# Side-chain replacements in a minibinder for a DMP19 family protein

The target was a DMP19 family protein from Bacillaceae.

Target sequence: MKPQMKKSDLQDSNEIWNAVITVMTEYEYPSDSIVGNDTYLLYQYYSELESGGHESLFTWFSETIDMMGILQYSGKITALLEKIGAVEYAAIEKKYMIALWEKYNALENGEIEENAFYSILEKVDGEYYQLDGKLDHFLQNHFVEVHQQLIDIIE

Starting minibinder: MSPKLREVFQKYRRLYLESGATVEEIVELFAADVRRQLDGMSEGDFERAKNRALQHLKNRKKKLEAD

The predicted pose of the binder on its target:
Amino acid sequence: MKPQMKKSDLQDSNEIWNAVITVMTEYEYPSDSIVGNDTYLLYQYYSELESGGHESLFTWFSETIDMMGILQYSGKITALLEKIGAVEYAAIEKKYMIALWEKYNALENGEIEENAFYSILEKVDGEYYQLDGKLDHFLQNHFVEVHQQLIDIIE
Amino acid sequence: MSPKLREVFQKYRRLYLESGATVEEIVELFAADVRRQLDGMSEGDFERAKNRALQHLKNRKKKLEAD
Repeated sequence: MKPQMKKSDLQDSNEIWNAVITVMTEYEYPSDSIVGNDTYLLYQYYSELESGGHESLFTWFSETIDMMGILQYSGKITALLEKIGAVEYAAIEKKYMIALWEKYNALENGEIEENAFYSILEKVDGEYYQLDGKLDHFLQNHFVEVHQQLIDIIE
Repeated sequence: MSPKLREVFQKYRRLYLESGATVEEIVELFAADVRRQLDGMSEGDFERAKNRALQHLKNRKKKLEAD
């Protein structure tokens, strides 16, 4: 069931942003909603990258990544980033995510030294951060575009 | 996020994970620090930043409780 919200509370882009991320926080992934699932994956990616980089994504989203498989997850997130116009972010993930995930697991299994993982991690996170928050813009536009499919808007 | 806002957010995300503080306690500390360090932020942008921290930490709490 889509949560109900008043149209008067959804008047500008900041209000829509706040509404969508609130819905996504309570979202039961996956569901029958393609748009809901896609928006959830985009938001969780953004939320973890902004809070703690790729290590945070792998740590806190590992169950979902394991369930989908890294090839399917990386392909899906790359395609979603391209779809919303975040092509520079998609390029980062297309280039690095699979290898970075493999090194993350190798470190967890004691197969490599910390420097082998953290040196590449810092490089990749640096490329993400150099885009200077442009992802916010693409997500904002996506949220505005889809919020009526995620929220039951009432008068 | 702006680089400065991201830095503050990451500080309080770490504090949440390393302390016994509640989501609500951390969000209030975060909000106060944003007010101090990012003076001149519009009320809409401030509310957006505060809610972003809230929803992130609520999600973190949910994942911790699932295990």

All structures and outcomes here were predicted by computer, and none was measured in the lab.

## 1. Phe9Gly

For the Phe9Gly mutant, predicted binding improved over the starting design. In the binder's first helix, Phe9 had rested against target Ser51, whereas glycine made no lasting contact. Binder Gln10 and His56 gained hydrogen bonds to that serine, although other contacts disappeared, including Gln10's bond to target Tyr129. Removing the ring may have let its neighbors settle differently. This mutant became the baseline, the design to beat.

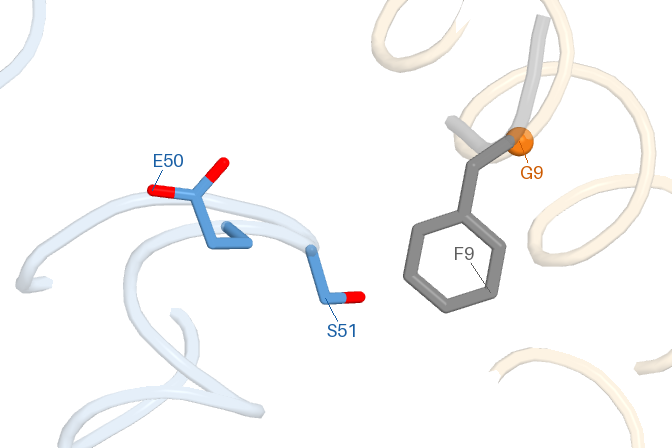
Phe9Gly beside target Glu50 and Ser51, with the old side chain gray, the new one orange and target residues blue. These views use one predicted model apiece and draw its polar contacts as dashes; only those that persist from model to model count as bonds in the text.

## 2. Gln10Val

Predicted affinity after Gln10Val stood far below the baseline's. Binder Gln10 had hydrogen-bonded to the backbone of target Glu50 and Ser51, which valine's short, nonpolar side chain cannot do. That loss was a plausible cause, but the mutant could not be placed reliably on the target. Gln10 stayed.

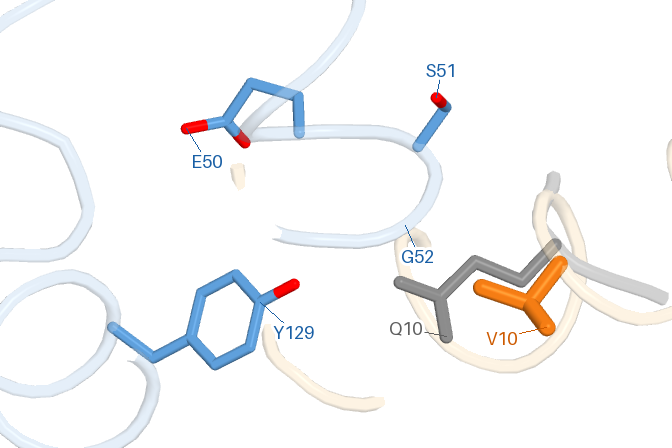
Gln10Val near target Glu50, Ser51 and Tyr129.

## 3. Gln10Asn, Arg13Tyr, Leu17Val and Asn51Gly

Combining Gln10Asn, Arg13Tyr, Leu17Val and Asn51Gly was worth a look, because it severely impaired modelled binding. In the baseline, binder Gln10 and Arg13 had met target Ser51, binder Leu17 had touched target Trp60, and binder Asn51 had bonded to target Asn18. With no dependable structure for the mutant, no single replacement could be blamed. All were dropped.

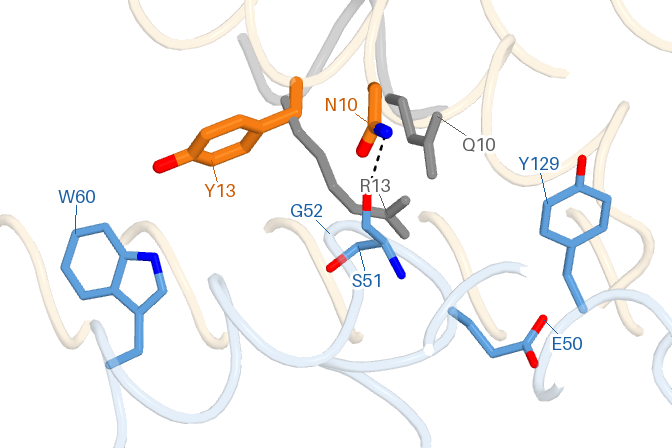
Gln10Asn and Arg13Tyr with target Glu50, Ser51, Trp60 and Tyr129.

## 4. Asp45Ser

With Asp45Ser, binding was predicted to deteriorate. Both side chains, in the binder's third helix, only grazed target Asn14, so the contacts did not explain the decline. The baseline kept its aspartate.

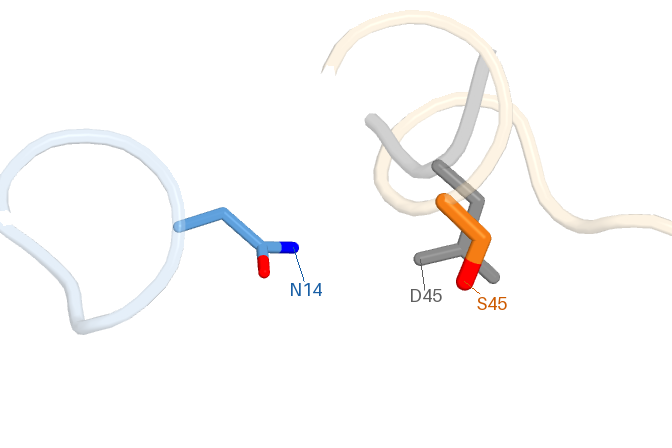
Asp45Ser beside target Asn14.

## 5. Asp67Arg

Computed affinity after Asp67Arg rose above the baseline's. At the binder's C-terminus, aspartate had made no stable contact, but arginine lay against target Trp60. Its longer reach and flat, positively charged tip probably suited the aromatic ring. The replacement was carried forward.

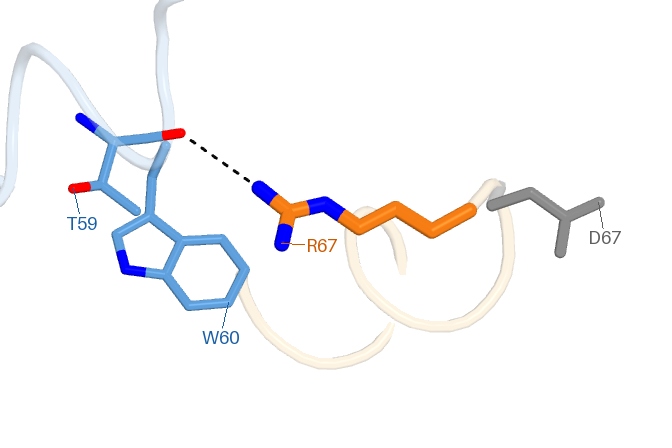
Asp67Arg with target Thr59 and Trp60.

## 6. Asn51Val

Asn51Val deserved attention because it sharply weakened predicted binding. From the third helix, binder Asn51 had nestled against target Asn18 and hydrogen-bonded to it. Valine lacks the amide and is less comfortable in a helix. Either could have mattered, though no trustworthy bound arrangement emerged to check. Asn51 remained.

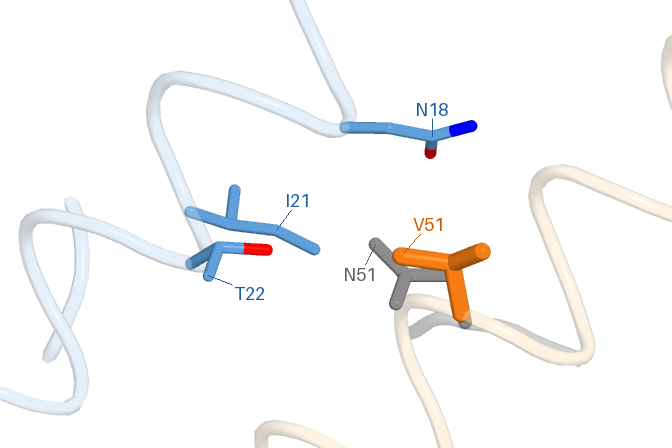
Asn51Val laid onto the earlier design's pose, near target Asn18, Ile21 and Thr22.

## 7. Arg52Phe

For the Arg52Phe mutant, modelled binding improved greatly. In the third helix, binder Arg52 had formed a salt bridge with target Asp136 and a hydrogen bond with target Tyr46. Phenylalanine gave these up and settled against target Ile21, Tyr46 and Ser47. Covering this largely nonpolar patch with a ring was apparently worth more than polar bonds that must compete with water. Phe52 joined the baseline.

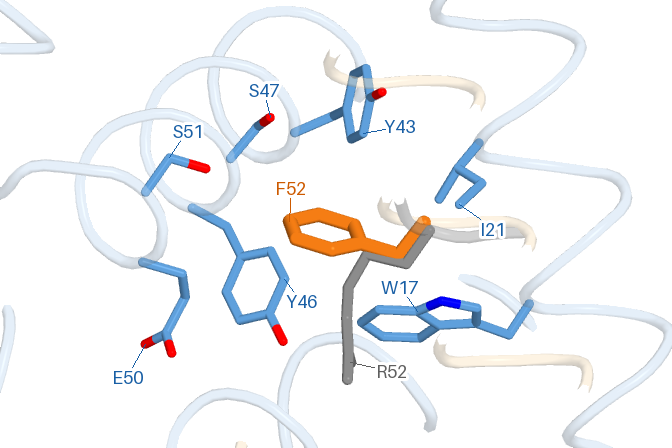
Arg52Phe among target Trp17, Ile21, Tyr43, Tyr46 and Ser47.

## 8. Gln10His

Expected affinity after Gln10His fell below the baseline's. Binder Gln10 had linked the backbone of target Glu50 and target Tyr129 through hydrogen bonds, while histidine merely brushed target Ser51. Although polar, the rigid ring probably could not reproduce the reach of glutamine's flexible amide. It was not kept.

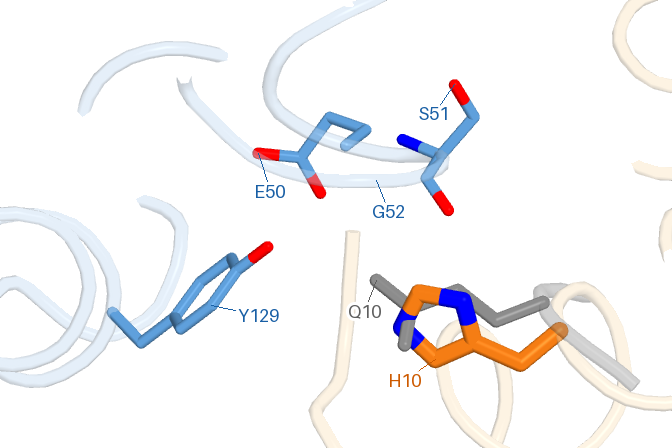
Gln10His near target Glu50, Ser51 and Tyr129.

## 9. Arg48Ala

Arg48Ala merited a look because it impaired computed binding. Binder Arg48, in the third helix, had lain against target Asn14 and Trp17 and hydrogen-bonded to target Asn14 and Gln140. Alanine scarcely reached the surface, and binder Gly44, Asn51 and Gln55 also lost hydrogen bonds. The long side chain seemed to steady this whole stretch, and it was retained.

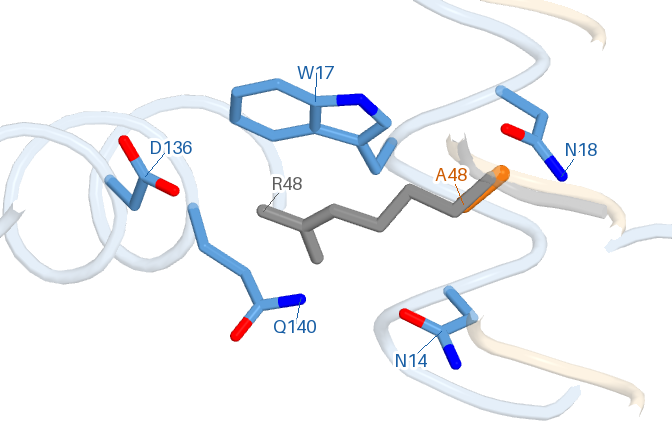
Arg48Ala with target Asn14, Trp17 and Gln140.

## 10. Gln55Asp

For the Gln55Asp mutant, predicted binding deteriorated badly. Aspartate still touched target Ile21 and Thr25 from the third helix, but lost glutamine's hydrogen bonds to target Thr22 and Thr25. Binder Asn51 also lost its bonds to target Asn18. A likely cost was placing a negative charge beside a nonpolar side chain with nothing to compensate for it. The baseline was unchanged.

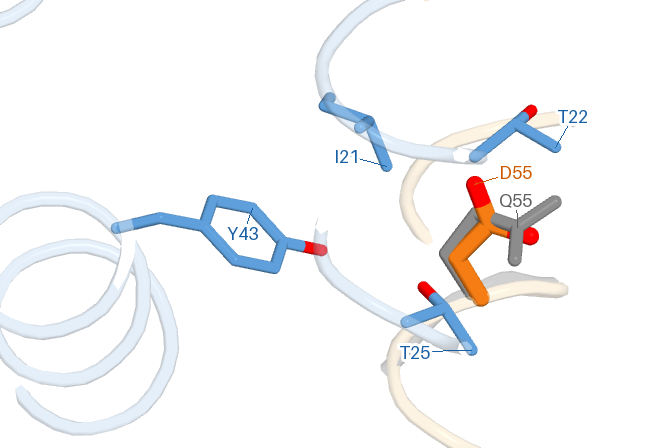
Gln55Asp beside target Ile21, Thr22 and Thr25.

## 11. Arg6Met

Modelled affinity after Arg6Met stood below that of the baseline. Methionine preserved the first helix's packing against target Glu50 and Tyr129 at this position, but could not form arginine's salt bridge to that glutamate. Binder Gln10 lost its contacts too. Bulk without charge appeared insufficient, and Arg6 stayed.

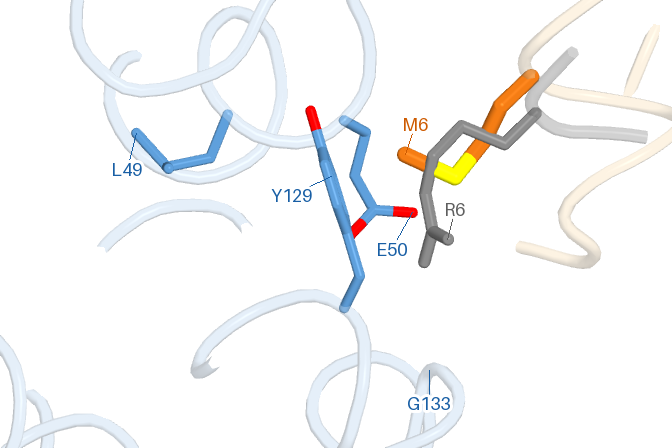
Arg6Met with target Glu50 and Tyr129.

## 12. Gly9Phe, Arg13Val, Asp39Pro and Gln55Asn

The set of Gly9Phe, Arg13Val, Asp39Pro and Gln55Asn was worth a look, because it improved predicted binding. The binder's restored Phe9 leaned on target Glu50 and Ser51, and its Val13 touched that serine without arginine's hydrogen bond. Binder position 39, in a loop, made no lasting contact before or after. Binder Asn55 stayed against target Ile21 and kept the bond to target Thr25, though not to Thr22.

The whole set entered the baseline, with no way to credit any one replacement. Since removing Phe9 had helped earlier, its return may have suited the new surroundings or simply been outweighed.

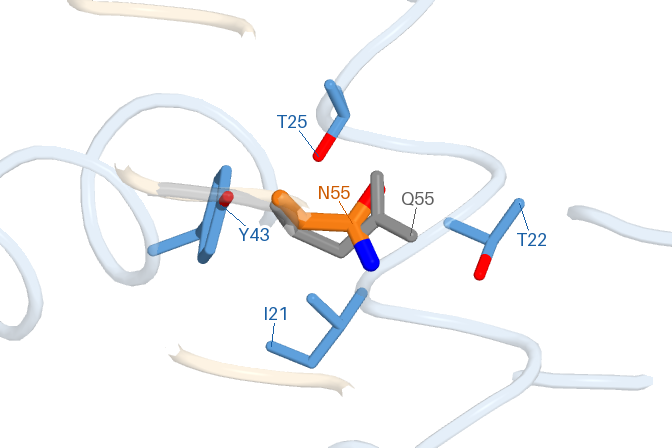
Gln55Asn near target Ile21, Thr22 and Thr25.

## 13. Lys63Ile

With Lys63Ile, computed binding persisted about unchanged. Late in the third helix, isoleucine still sat against target Trp60 but lacked lysine's hydrogen bond to its backbone. Binder Arg67 also came away from that tryptophan. The lysine's bond therefore seemed dispensable, but with no clear gain, Lys63 remained.

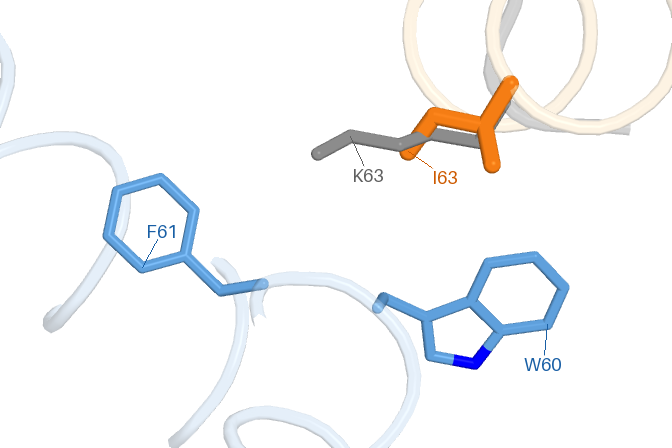
Lys63Ile beside target Trp60 and Phe61.

## 14. Pro3Lys, Leu17Glu, Leu54Ala and Asn55Ala

Predicted affinity after Pro3Lys, Leu17Glu, Leu54Ala and Asn55Ala stood roughly level with the baseline's. Binder position 3 lost touch with target Asp132, binder Glu17 only skimmed target Trp60, and binder position 54 had no stable contact either way. Binder Ala55 gave up the hydrogen bond to target Thr25.

Effects may have cancelled, but tolerance of alanine at 55 suggested that aspartate's problem had been its charge more than the missing bonds. None of these replacements was adopted.

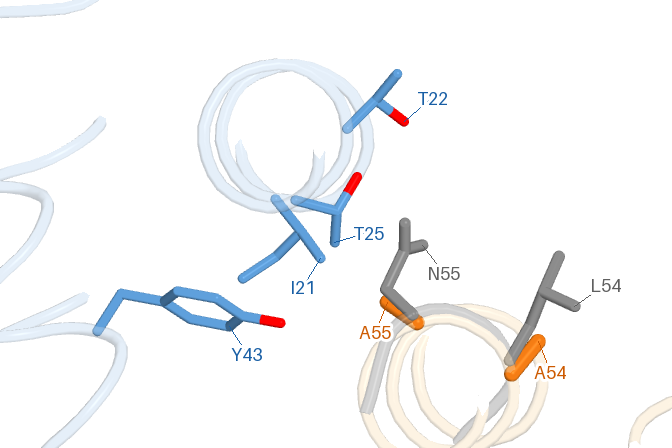
Asn55Ala and Leu54Ala with target Ile21, Thr25 and Tyr43.

## 15. Asn59Lys

Asn59Lys was instructive because it hardly moved modelled binding. In the third helix, asparagine had hydrogen-bonded to target Tyr43. Lysine instead bonded to target Gln44 and Ser47 and formed a salt bridge with target Glu48. Meanwhile, binder His56 and Lys62 lost hydrogen bonds to target Ser47 and Thr25, respectively, perhaps offsetting the gains. The baseline kept Asn59.

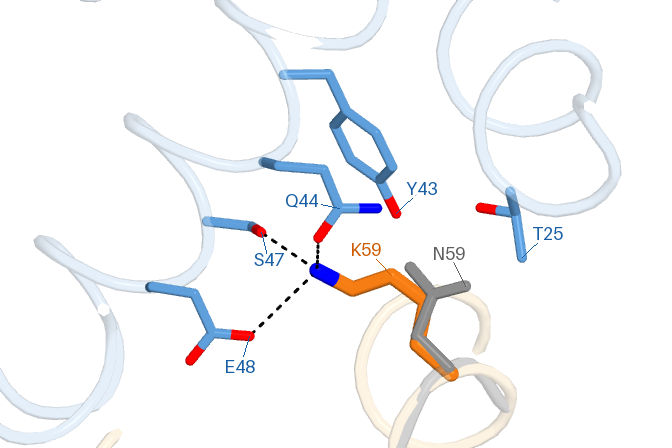
Asn59Lys among target Tyr43, Gln44, Ser47 and Glu48.

## 16. Arg6Pro

For the Arg6Pro mutant, binding was expected to deteriorate steeply. Like methionine, proline touched target Glu50 and Tyr129 without a salt bridge. Further along the helix, binder Phe9 slipped off target Glu50 and binder Val13 off target Ser51. Proline cannot donate a backbone hydrogen bond, so it may have distorted the helix as well as removing the charge. It was discarded.

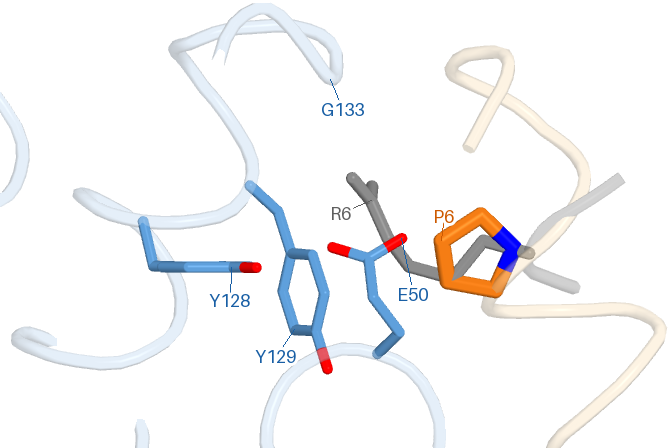
Arg6Pro near target Glu50, Tyr128 and Tyr129.

## 17. Gln10Asn, Leu17Ile, Arg60Gln and Lys63Trp

Computed affinity after Gln10Asn, Leu17Ile, Arg60Gln and Lys63Trp came in below the baseline's. Binder Asn10 bonded to the backbone of target Glu50 and Ser51 but missed target Tyr129, and binder Ile17 lost contact with target Trp60. Binder Gln60 gave up arginine's salt bridge to target Glu48 and hydrogen bonds to target Ser51 and Ser56. Binder Trp63 spread over target Gln44, Glu48 and Trp60. These contributions could not be separated, and the set was dropped.

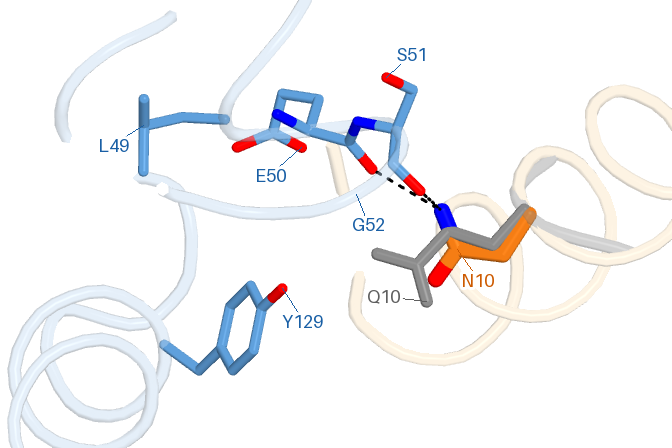
Gln10Asn with target Glu50, Ser51 and Tyr129.

## The resulting design

The best design overall was mutant 12, predicted to bind far better than the start. It carried Arg13Val, Asp39Pro, Arg52Phe, Gln55Asn and Asp67Arg, with phenylalanine back at position 9.

Final sequence: MSPKLREVFQKYVRLYLESGATVEEIVELFAADVRRQLPGMSEGDFERAKNFALNHLKNRKKKLEAR

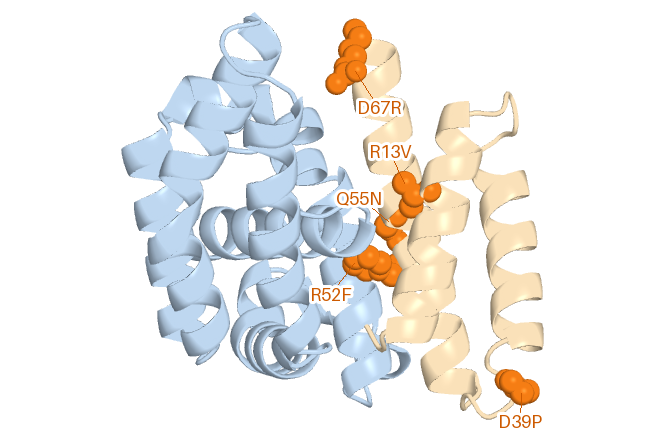
The final complex, with the target pale blue, the binder pale orange and side chains that differ from the start as orange spheres.

## What this target wants from a binder

The predictions most clearly favored phenylalanine at binder position 52, where its ring ended up among target Trp17, Ile21, Tyr43, Tyr46 and Ser47. On either side they favored specific polar side chains. The binder's Arg6 supplied a positive charge for target Glu50, and its Gln10 a long amide for the adjoining backbone. Its Arg48 and Asn51 engaged the target helix bearing Asn14, Trp17 and Asn18. At the binder's tail, Arg67 helped beside target Trp60, while binder Asp45 was preferred to serine for unclear reasons.

Binder position 55 appeared to accept several neutral side chains, although asparagine and alanine were tried only alongside other replacements. Positions 59 and 63 tolerated lysine and isoleucine, respectively, without benefit.

The predictions argued against aspartate at binder position 55, valine at 51, alanine at 48, valine or histidine at 10, and losing the arginine at 6, especially to proline.